Designing a minibinder for the J domain of DnaJ

A surface rich in lysine and arginine poses a particular chemical problem. Its side chains are long and flexible, with charged tips that are costly to take out of water and hydrocarbon stems that can serve as a packing surface, and a binder has to accommodate both. The site considered here belongs to the J domain of the chaperone protein DnaJ from Buchnera aphidicola subsp. Cinara cedri. Every structure and outcome below is a computed prediction, and none rests on a binding measurement.

The target sequence is: DYYTTLNISNTASQLDIKRAYKKLAIKYHPDRNQGNKTAEEKFKKIKQAYEILSDTKKRNLYDQYG

The starting design is a helical minibinder of 94 residues: PSPELVSEVVAELNQLSLRLARRILEDAMKSEDNVLSFIDILEADFPNSPAVKEFIRQLKAAGSFEEKRRLIEELYEANKRVVRALRAASGGSQ

Computed backbone of the complex, before any changes:
Amino acid sequence: DYYTTLNISNTASQLDIKRAYKKLAIKYHPDRNQGNKTAEEKFKKIKQAYEILSDTKKRNLYDQYG
Amino acid sequence: PSPELVSEVVAELNQLSLRLARRILEDAMKSEDNVLSFIDILEADFPNSPAVKEFIRQLKAAGSFEEKRRLIEELYEANKRVVRALRAASGGSQ
């Protein structure tokens, strides 16, 4: 689930979501992890989670229909 | 922050990559929320750097975003000086 992907609570604030995303995006950034398929997959999943959770309308739909 | 502190923190950030360090610094100067994210990154990636720990202490001690931004801007300007120096050395050695 997207909350687990970002290592945050499902009650996290929008600020908490942003902070968690930025930290993980730097950790798994392609510049730091060239050729690492596992890091590449994590980077993609982190971006997907943020796309949904950072938009309150998308987040509400996700929380409702999952 | 002393010139020595600035130099040491920039050296740590540049280990991530010169491009990524620049983007992190540019982002950090945009808002106080981004300063919080910058501190998160510094703590996660440089947990054992005394220079980074001291810089974080100074950021947290600063009373306003404007003061925090000025501190981060010193890192950004130092990053630019490193880039210029590397370009000059490469052009001179080639």

The site is mostly helical. It comprises the target's basic K18, R19, K22, K23 and R32, its nonpolar L15 and I26, its acidic D31, and H29 in a loop. The binder meets it mainly with its second and third helices. Each design is made from, and compared with, the best one so far, called the parent. The first parent is the starting design.

The first design combines R19->G, S37->R and D40->T, and it is a far poorer predicted binder. In the parent, binder R19 forms a salt bridge with target D31, binder D40 forms one with target R19, and binder S37 lies against target K22. The variant cannot be placed reliably on the target, so its contacts are unknown. Plausibly it suffers from losing those charge pairs while bringing an arginine up to a lysine.

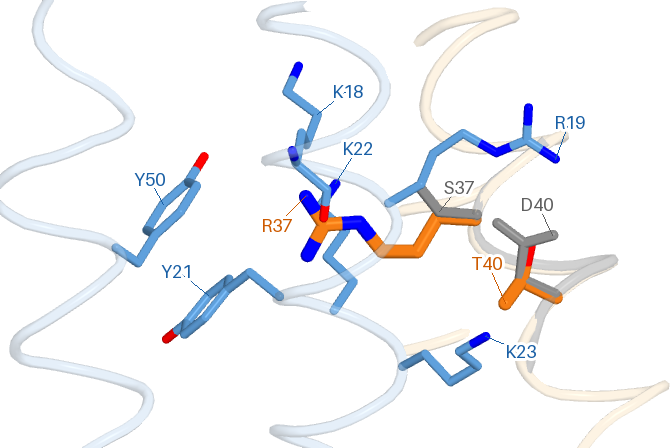
Binder S37->R and D40->T are laid onto the parent's pose, with old side chains in gray, new ones in orange, and target residues, including K18, R19, K22 and K23, in blue. Throughout, dashed lines are the polar contacts of just the one model drawn; the text follows the consensus of the predictions, so the two can differ.

Together, L36->E, I41->L and A44->L are predicted to destabilize the complex severely. These positions line the binder's third helix, where the parent's L36 rests on target R19, I41 on target I26 and A44 on target K23. No dependable binding mode emerges for the variant. A glutamate might seem a natural partner for arginine, but it gives up nonpolar surface, and the new leucines alter shape and bulk. Any of these changes could be responsible.

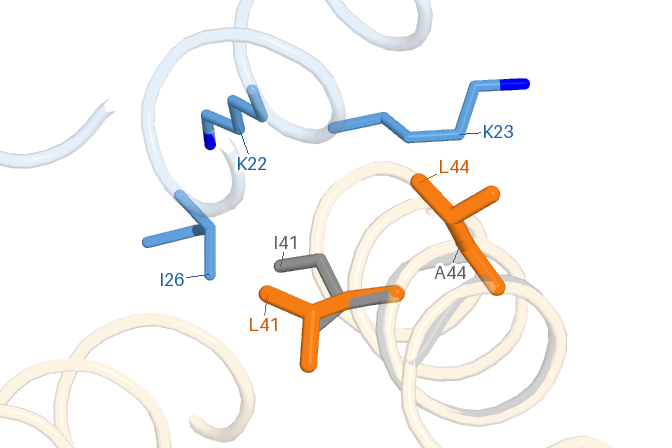
Binder A44->L and I41->L are overlaid on the parent's pose beside target K22, K23 and I26.

A design with L16->F, S17->T and A85->E is expected to reduce affinity sharply. Binder L16, at the end of the first helix, leans on target R32, and binder S17 in the adjoining loop hydrogen bonds to target D31. Binder A85 has no lasting contact. The new arrangement is uncertain, though an aromatic ring and a branched threonine may fit this turn badly.

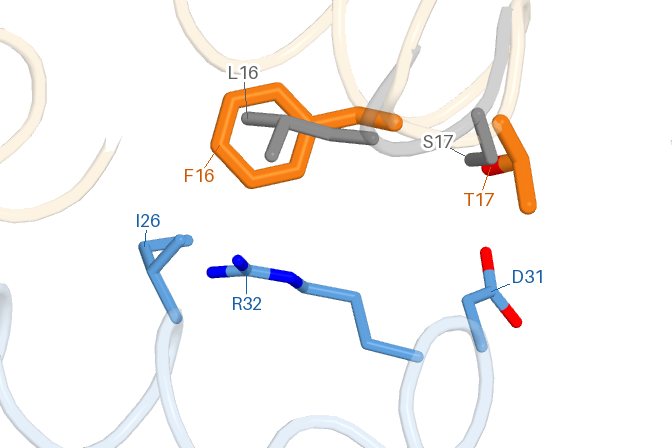
Binder L16->F and S17->T appear on the parent's pose with target I26, D31 and R32.

The set D33->E, S37->K and I41->M is predicted to be very damaging. In the parent these third-helix residues touch target L15, K22 and I26, respectively, whereas the variant has no well-defined position. Every replacement is longer than the original, so crowding is a reasonable guess, along with repulsion between the new lysine and target K22.

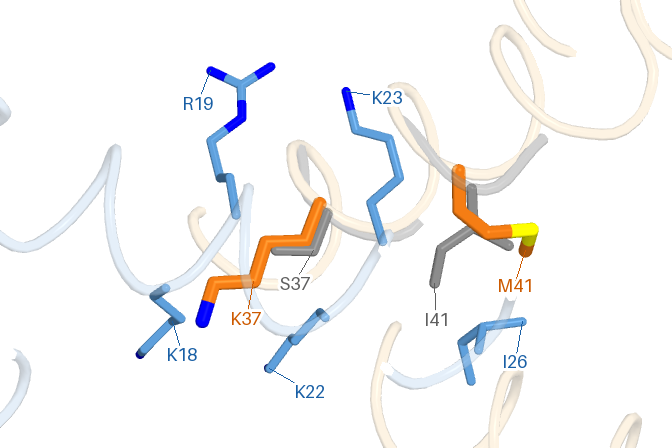
Binder I41->M and S37->K are superimposed on the parent's pose near target R19, K22 and I26.

On its own, Q58->E is predicted to be tolerated, leaving binding about unchanged. The position is in the binder's fourth helix, and neither glutamine nor glutamate keeps up a contact with the target. Extra negative charge at this spot apparently does little for a basic site, and the substitution is not kept.

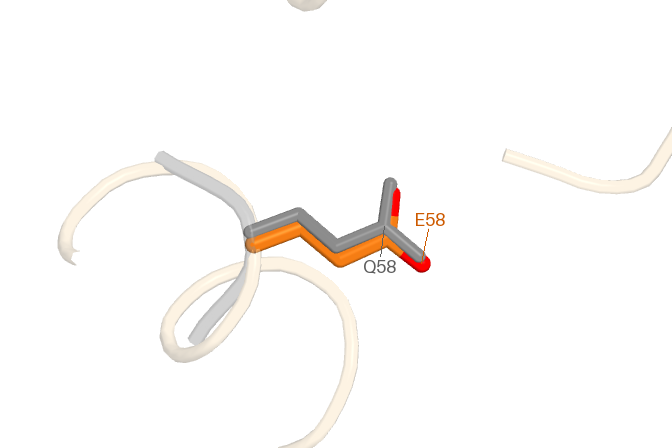
Binder Q58->E is shown with no target residue near enough to be drawn.

Introducing S17->K, D27->E and L36->D gives a much poorer predicted binder. The parent's S17 hydrogen bonds to target D31, its D27 on the second helix pairs with target K22, and its L36 covers part of target R19. On paper each new residue has a charge opposite to its partner's, yet no convincing complex is predicted. This suggests that matching charges is insufficient when reach and packing also change.

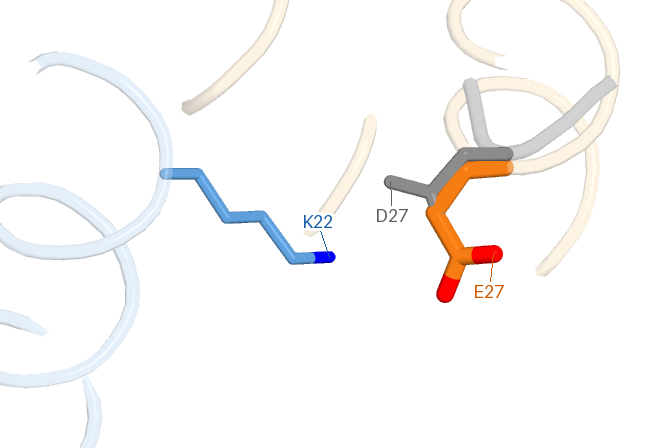
Binder D27->E is set onto the parent's pose next to target K22.

The combination of L20->P, R23->F and D40->E is predicted to destabilize the complex greatly. Binder L20 normally nestles among target I26, H29 and R32, binder R23 only grazes target H29, and binder D40 pairs with target R19. The variant's contacts cannot be assigned. Proline is a likely culprit, since it withdraws the leucine's packing surface and tends to disturb helices, but its effect is not separated from the others.

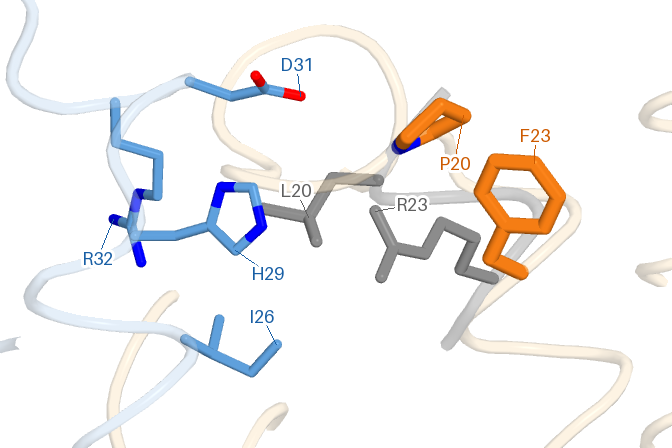
Binder L20->P and R23->F are placed on the parent's pose among target I26, H29, D31 and R32.

With R19->K, D33->N and S37->D, the design is expected to lose much of its affinity. The parent uses its R19 for the salt bridge to target D31, while its D33 and S37 sit against target L15 and K22. How the variant would dock is unclear. Lysine keeps the charge but lacks arginine's hydrogen-bonding geometry, and an aspartate at binder position 37 may be too large or too strongly hydrated for a close contact, even beside a lysine.

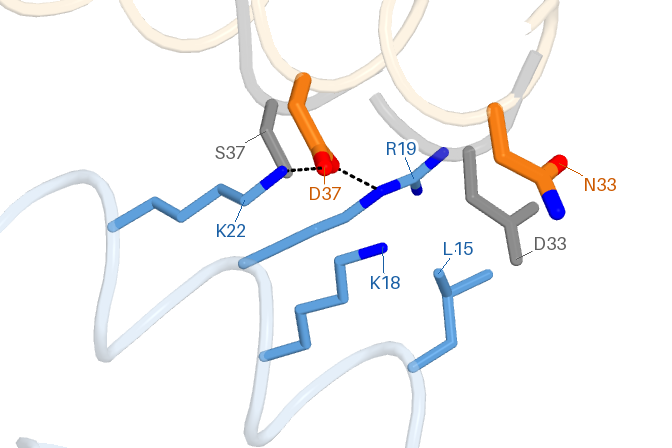
Binder S37->D and D33->N are shown with target L15, K18, R19 and K22.

Substituting S17->H, D40->W and A44->W is predicted to be highly damaging. The changes remove the serine that bonds to target D31, the carboxylate that pairs with target R19, and the small side chain against target K23. There is no trustworthy model of the new interface, but tryptophans a helical turn apart could well hold the third helix away from the target.

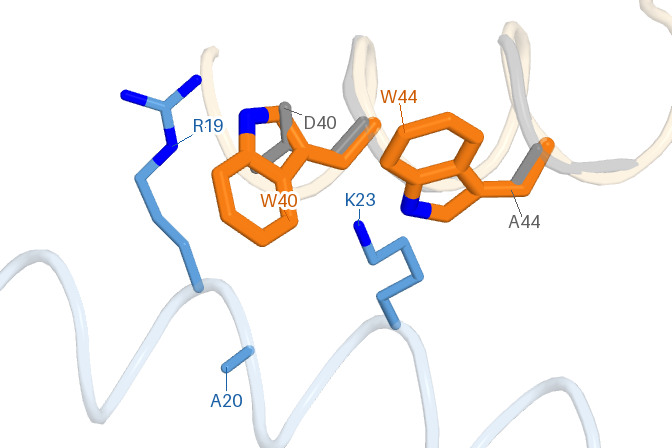
Binder D40->W and A44->W are laid over the parent's pose by target R19, A20 and K23.

The design carrying S17->D, L20->F and N34->M is a far poorer predicted binder. In the parent, S17 and N34 hydrogen bond to target D31 and K22, and L20 fills the space by target I26, H29 and R32. With the variant's placement unresolved, the causes can only be inferred. The aspartate would face another acid, methionine cannot replace the amide's hydrogen bond, and phenylalanine may not fit where leucine does.

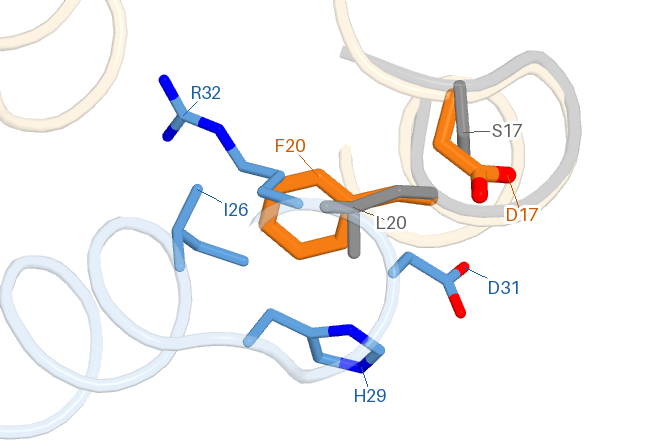
Binder L20->F and S17->D are mapped onto the parent's pose with target I26, H29, D31 and R32.

Making R23->E, L36->P and D40->S together is predicted to destabilize the complex heavily. Binder R23 has only a glancing contact with target H29, but binder L36 and D40 both engage target R19, by packing and by charge. The prediction settles on no reliable replacement for these contacts. Losing the hold on that arginine probably matters, and proline may also distort the third helix.

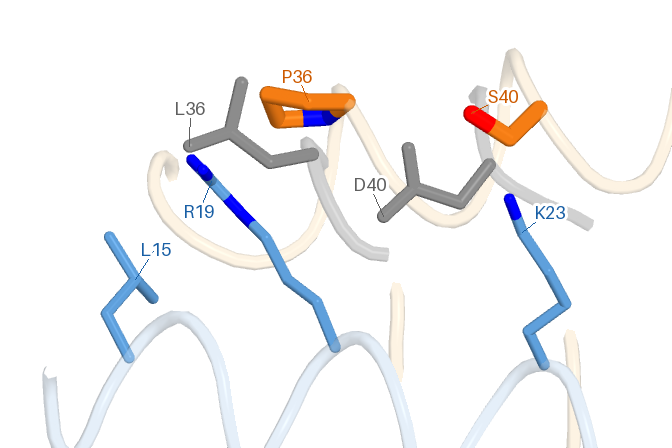
Binder D40->S and L36->P are drawn beside target L15, R19 and K23.

The substitutions L20->V, D27->A and L36->F are expected to reduce affinity by a wide margin. They affect the parent's packing around target I26, H29 and R32, its salt bridge to target K22 and its contact with target R19, and they leave the bound geometry in doubt. Alanine cannot supply the charge. Valine and phenylalanine remain nonpolar, but may be too short and too broad for their places.

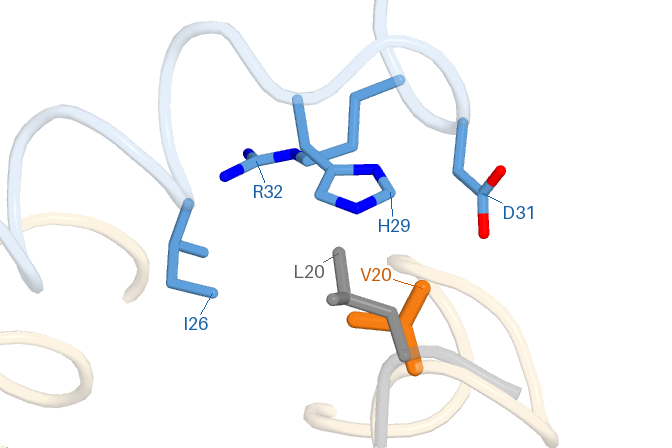
Binder L20->V is overlaid on the parent's pose amid target I26, H29, D31 and R32.

The single substitution S37->A is predicted to be advantageous. Where serine touches only target K22, alanine lies against both target R19 and K22. Nearby, binder D40 gains packing against target R19 and binder I41 against target K22, although binder N34 loses its hydrogen bond to that lysine. A small, nonpolar, helix-favoring residue seems to let the third helix settle against the stems of the basic side chains. That reading also fits the designs with arginine, lysine or aspartate here, although those carry other changes. This design becomes the parent.

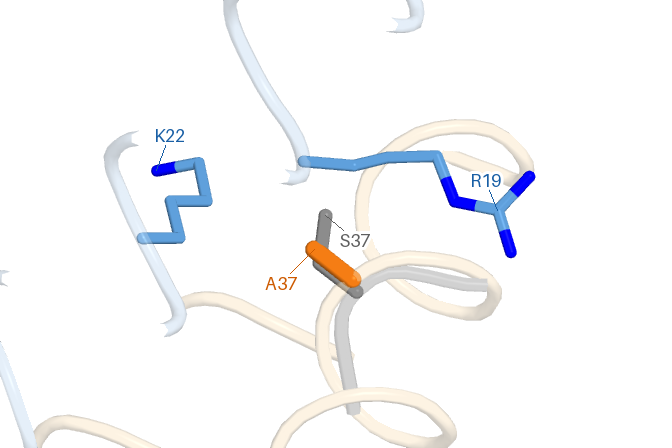
Binder S37->A is shown with target R19 and K22.

Adding S31->D, D45->N and A85->R yields a better predicted binder. The binder's loop residue S31 has no steady partner, whereas the new aspartate forms a salt bridge with target K18. At binder position 45, a salt bridge to target R32 becomes a hydrogen bond, and position 85 still makes no sustained contact. Binder S17 also gains packing against target D31, while binder D40 loses its packing against target R19. The new charge pair is an appealing explanation, but no design tests it alone. All three substitutions join A37 in the new parent.

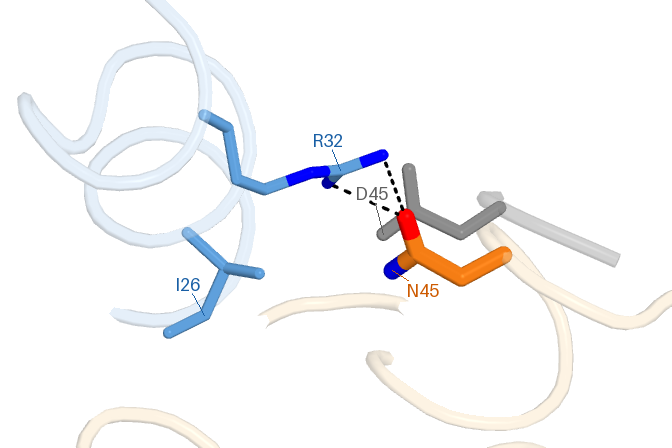
Binder D45->N is pictured near target I26 and R32.

The group R23->M, N48->G and Y76->L is expected to enhance affinity. Methionine, like the arginine before it, merely brushes target H29. Binder positions 48, in a loop, and 76, in the fifth helix, have no persistent target contact before or after, and binder S17 loses the packing it has just gained. The contacts do not explain the improvement, which might arise within the binder's own fold. These substitutions are carried forward as well.

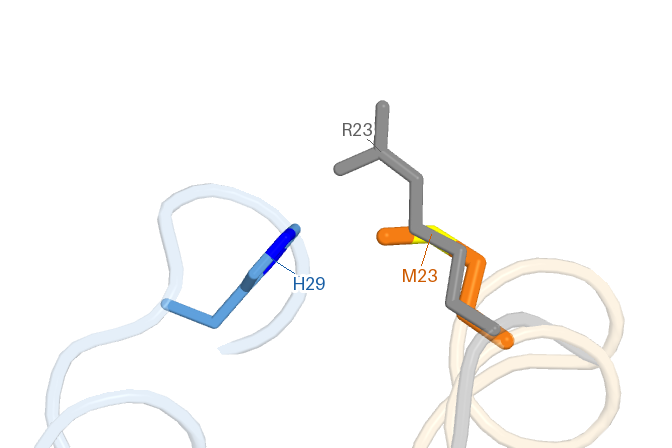
Binder R23->M is drawn alongside target H29.

By itself, L36->N is predicted to be severely damaging. In this parent the leucine packs against both target L15 and R19, while asparagine hardly reaches R19 and no longer meets L15. Farther along the helix, binder I41 loses contact with target K22 and binder A44 with target K23. New packing of binder S17 on target D31 and binder D40 on target K23 does not compensate. Because the change is isolated, it gives good reason to infer that the leucine's nonpolar surface helps seat the whole third helix.

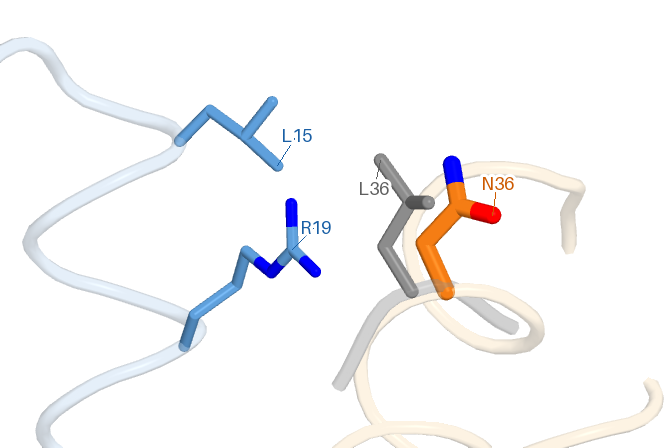
Binder L36->N appears with target L15 and R19.

Combining L16->E, D27->Y and L36->Y is predicted to destabilize the complex strongly, so the parent stands. Its L16 rests on target R32, its D27 pairs with target K22, and its L36 spans target L15 and R19. The variant finds no credible placement. Tyrosine cannot maintain the salt bridge, and neither glutamate nor a bulky aromatic ring is likely to reproduce a leucine's fit.

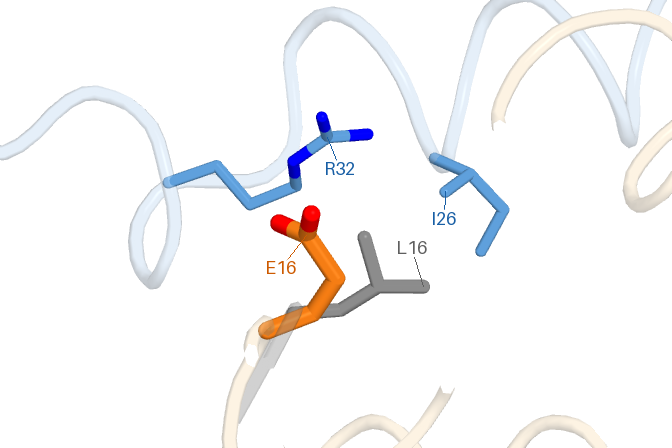
Binder L16->E is superimposed on the parent's pose beside target I26 and R32.

The best design overall carries R23->M, S31->D, S37->A, D45->N, N48->G, Y76->L and A85->R. It is a far better predicted binder than the starting design, and its interface is modelled with confidence.

Its sequence is: PSPELVSEVVAELNQLSLRLARMILEDAMKDEDNVLAFIDILEANFPGSPAVKEFIRQLKAAGSFEEKRRLIEELLEANKRVVRRLRAASGGSQ

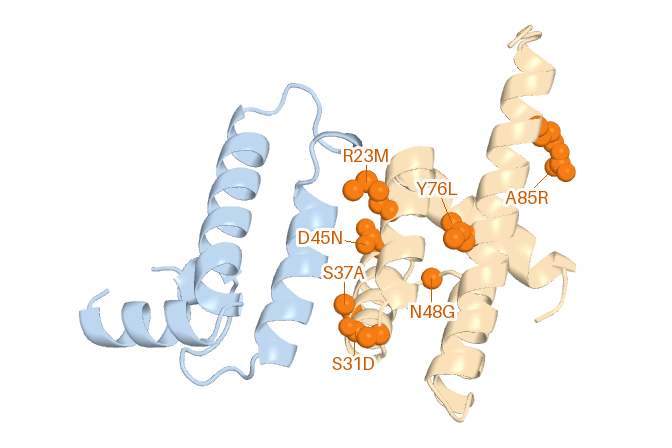
The whole final complex is shown with the target in pale blue, the binder in pale orange, and side chains that differ from the start as orange spheres.

The predictions favor a binder that lays closely fitting aliphatic side chains against this target's nonpolar residues and the stems of its basic ones. Binder L36 covers target L15 and R19, and a small A37 fits against target R19 and K22. These are the best-supported preferences, since each position is tested alone. The modelled surface continues with binder L20, I24 and I41 around target I26, binder A44 on target K23, and binder L16 and L20 on target R32.

Around that packing, the favored design supplies polar partners of suitable charge and reach. Binder D27, D31 and D40 pair with target K22, K18 and R19, respectively. Binder N34 and N45 hydrogen bond to target K18 and R32, and binder S17 and R19 hold target D31.

The predictions argue most directly against trading binder L36 for a small polar residue. With less certainty, because the changes come in groups, they also disfavor charged or bulky residues at binder position 37, large ones at 44, prolines in the contacting helices, removal of the acids at 27 and 40, and replacing a packed leucine with an acid simply because an arginine lies nearby.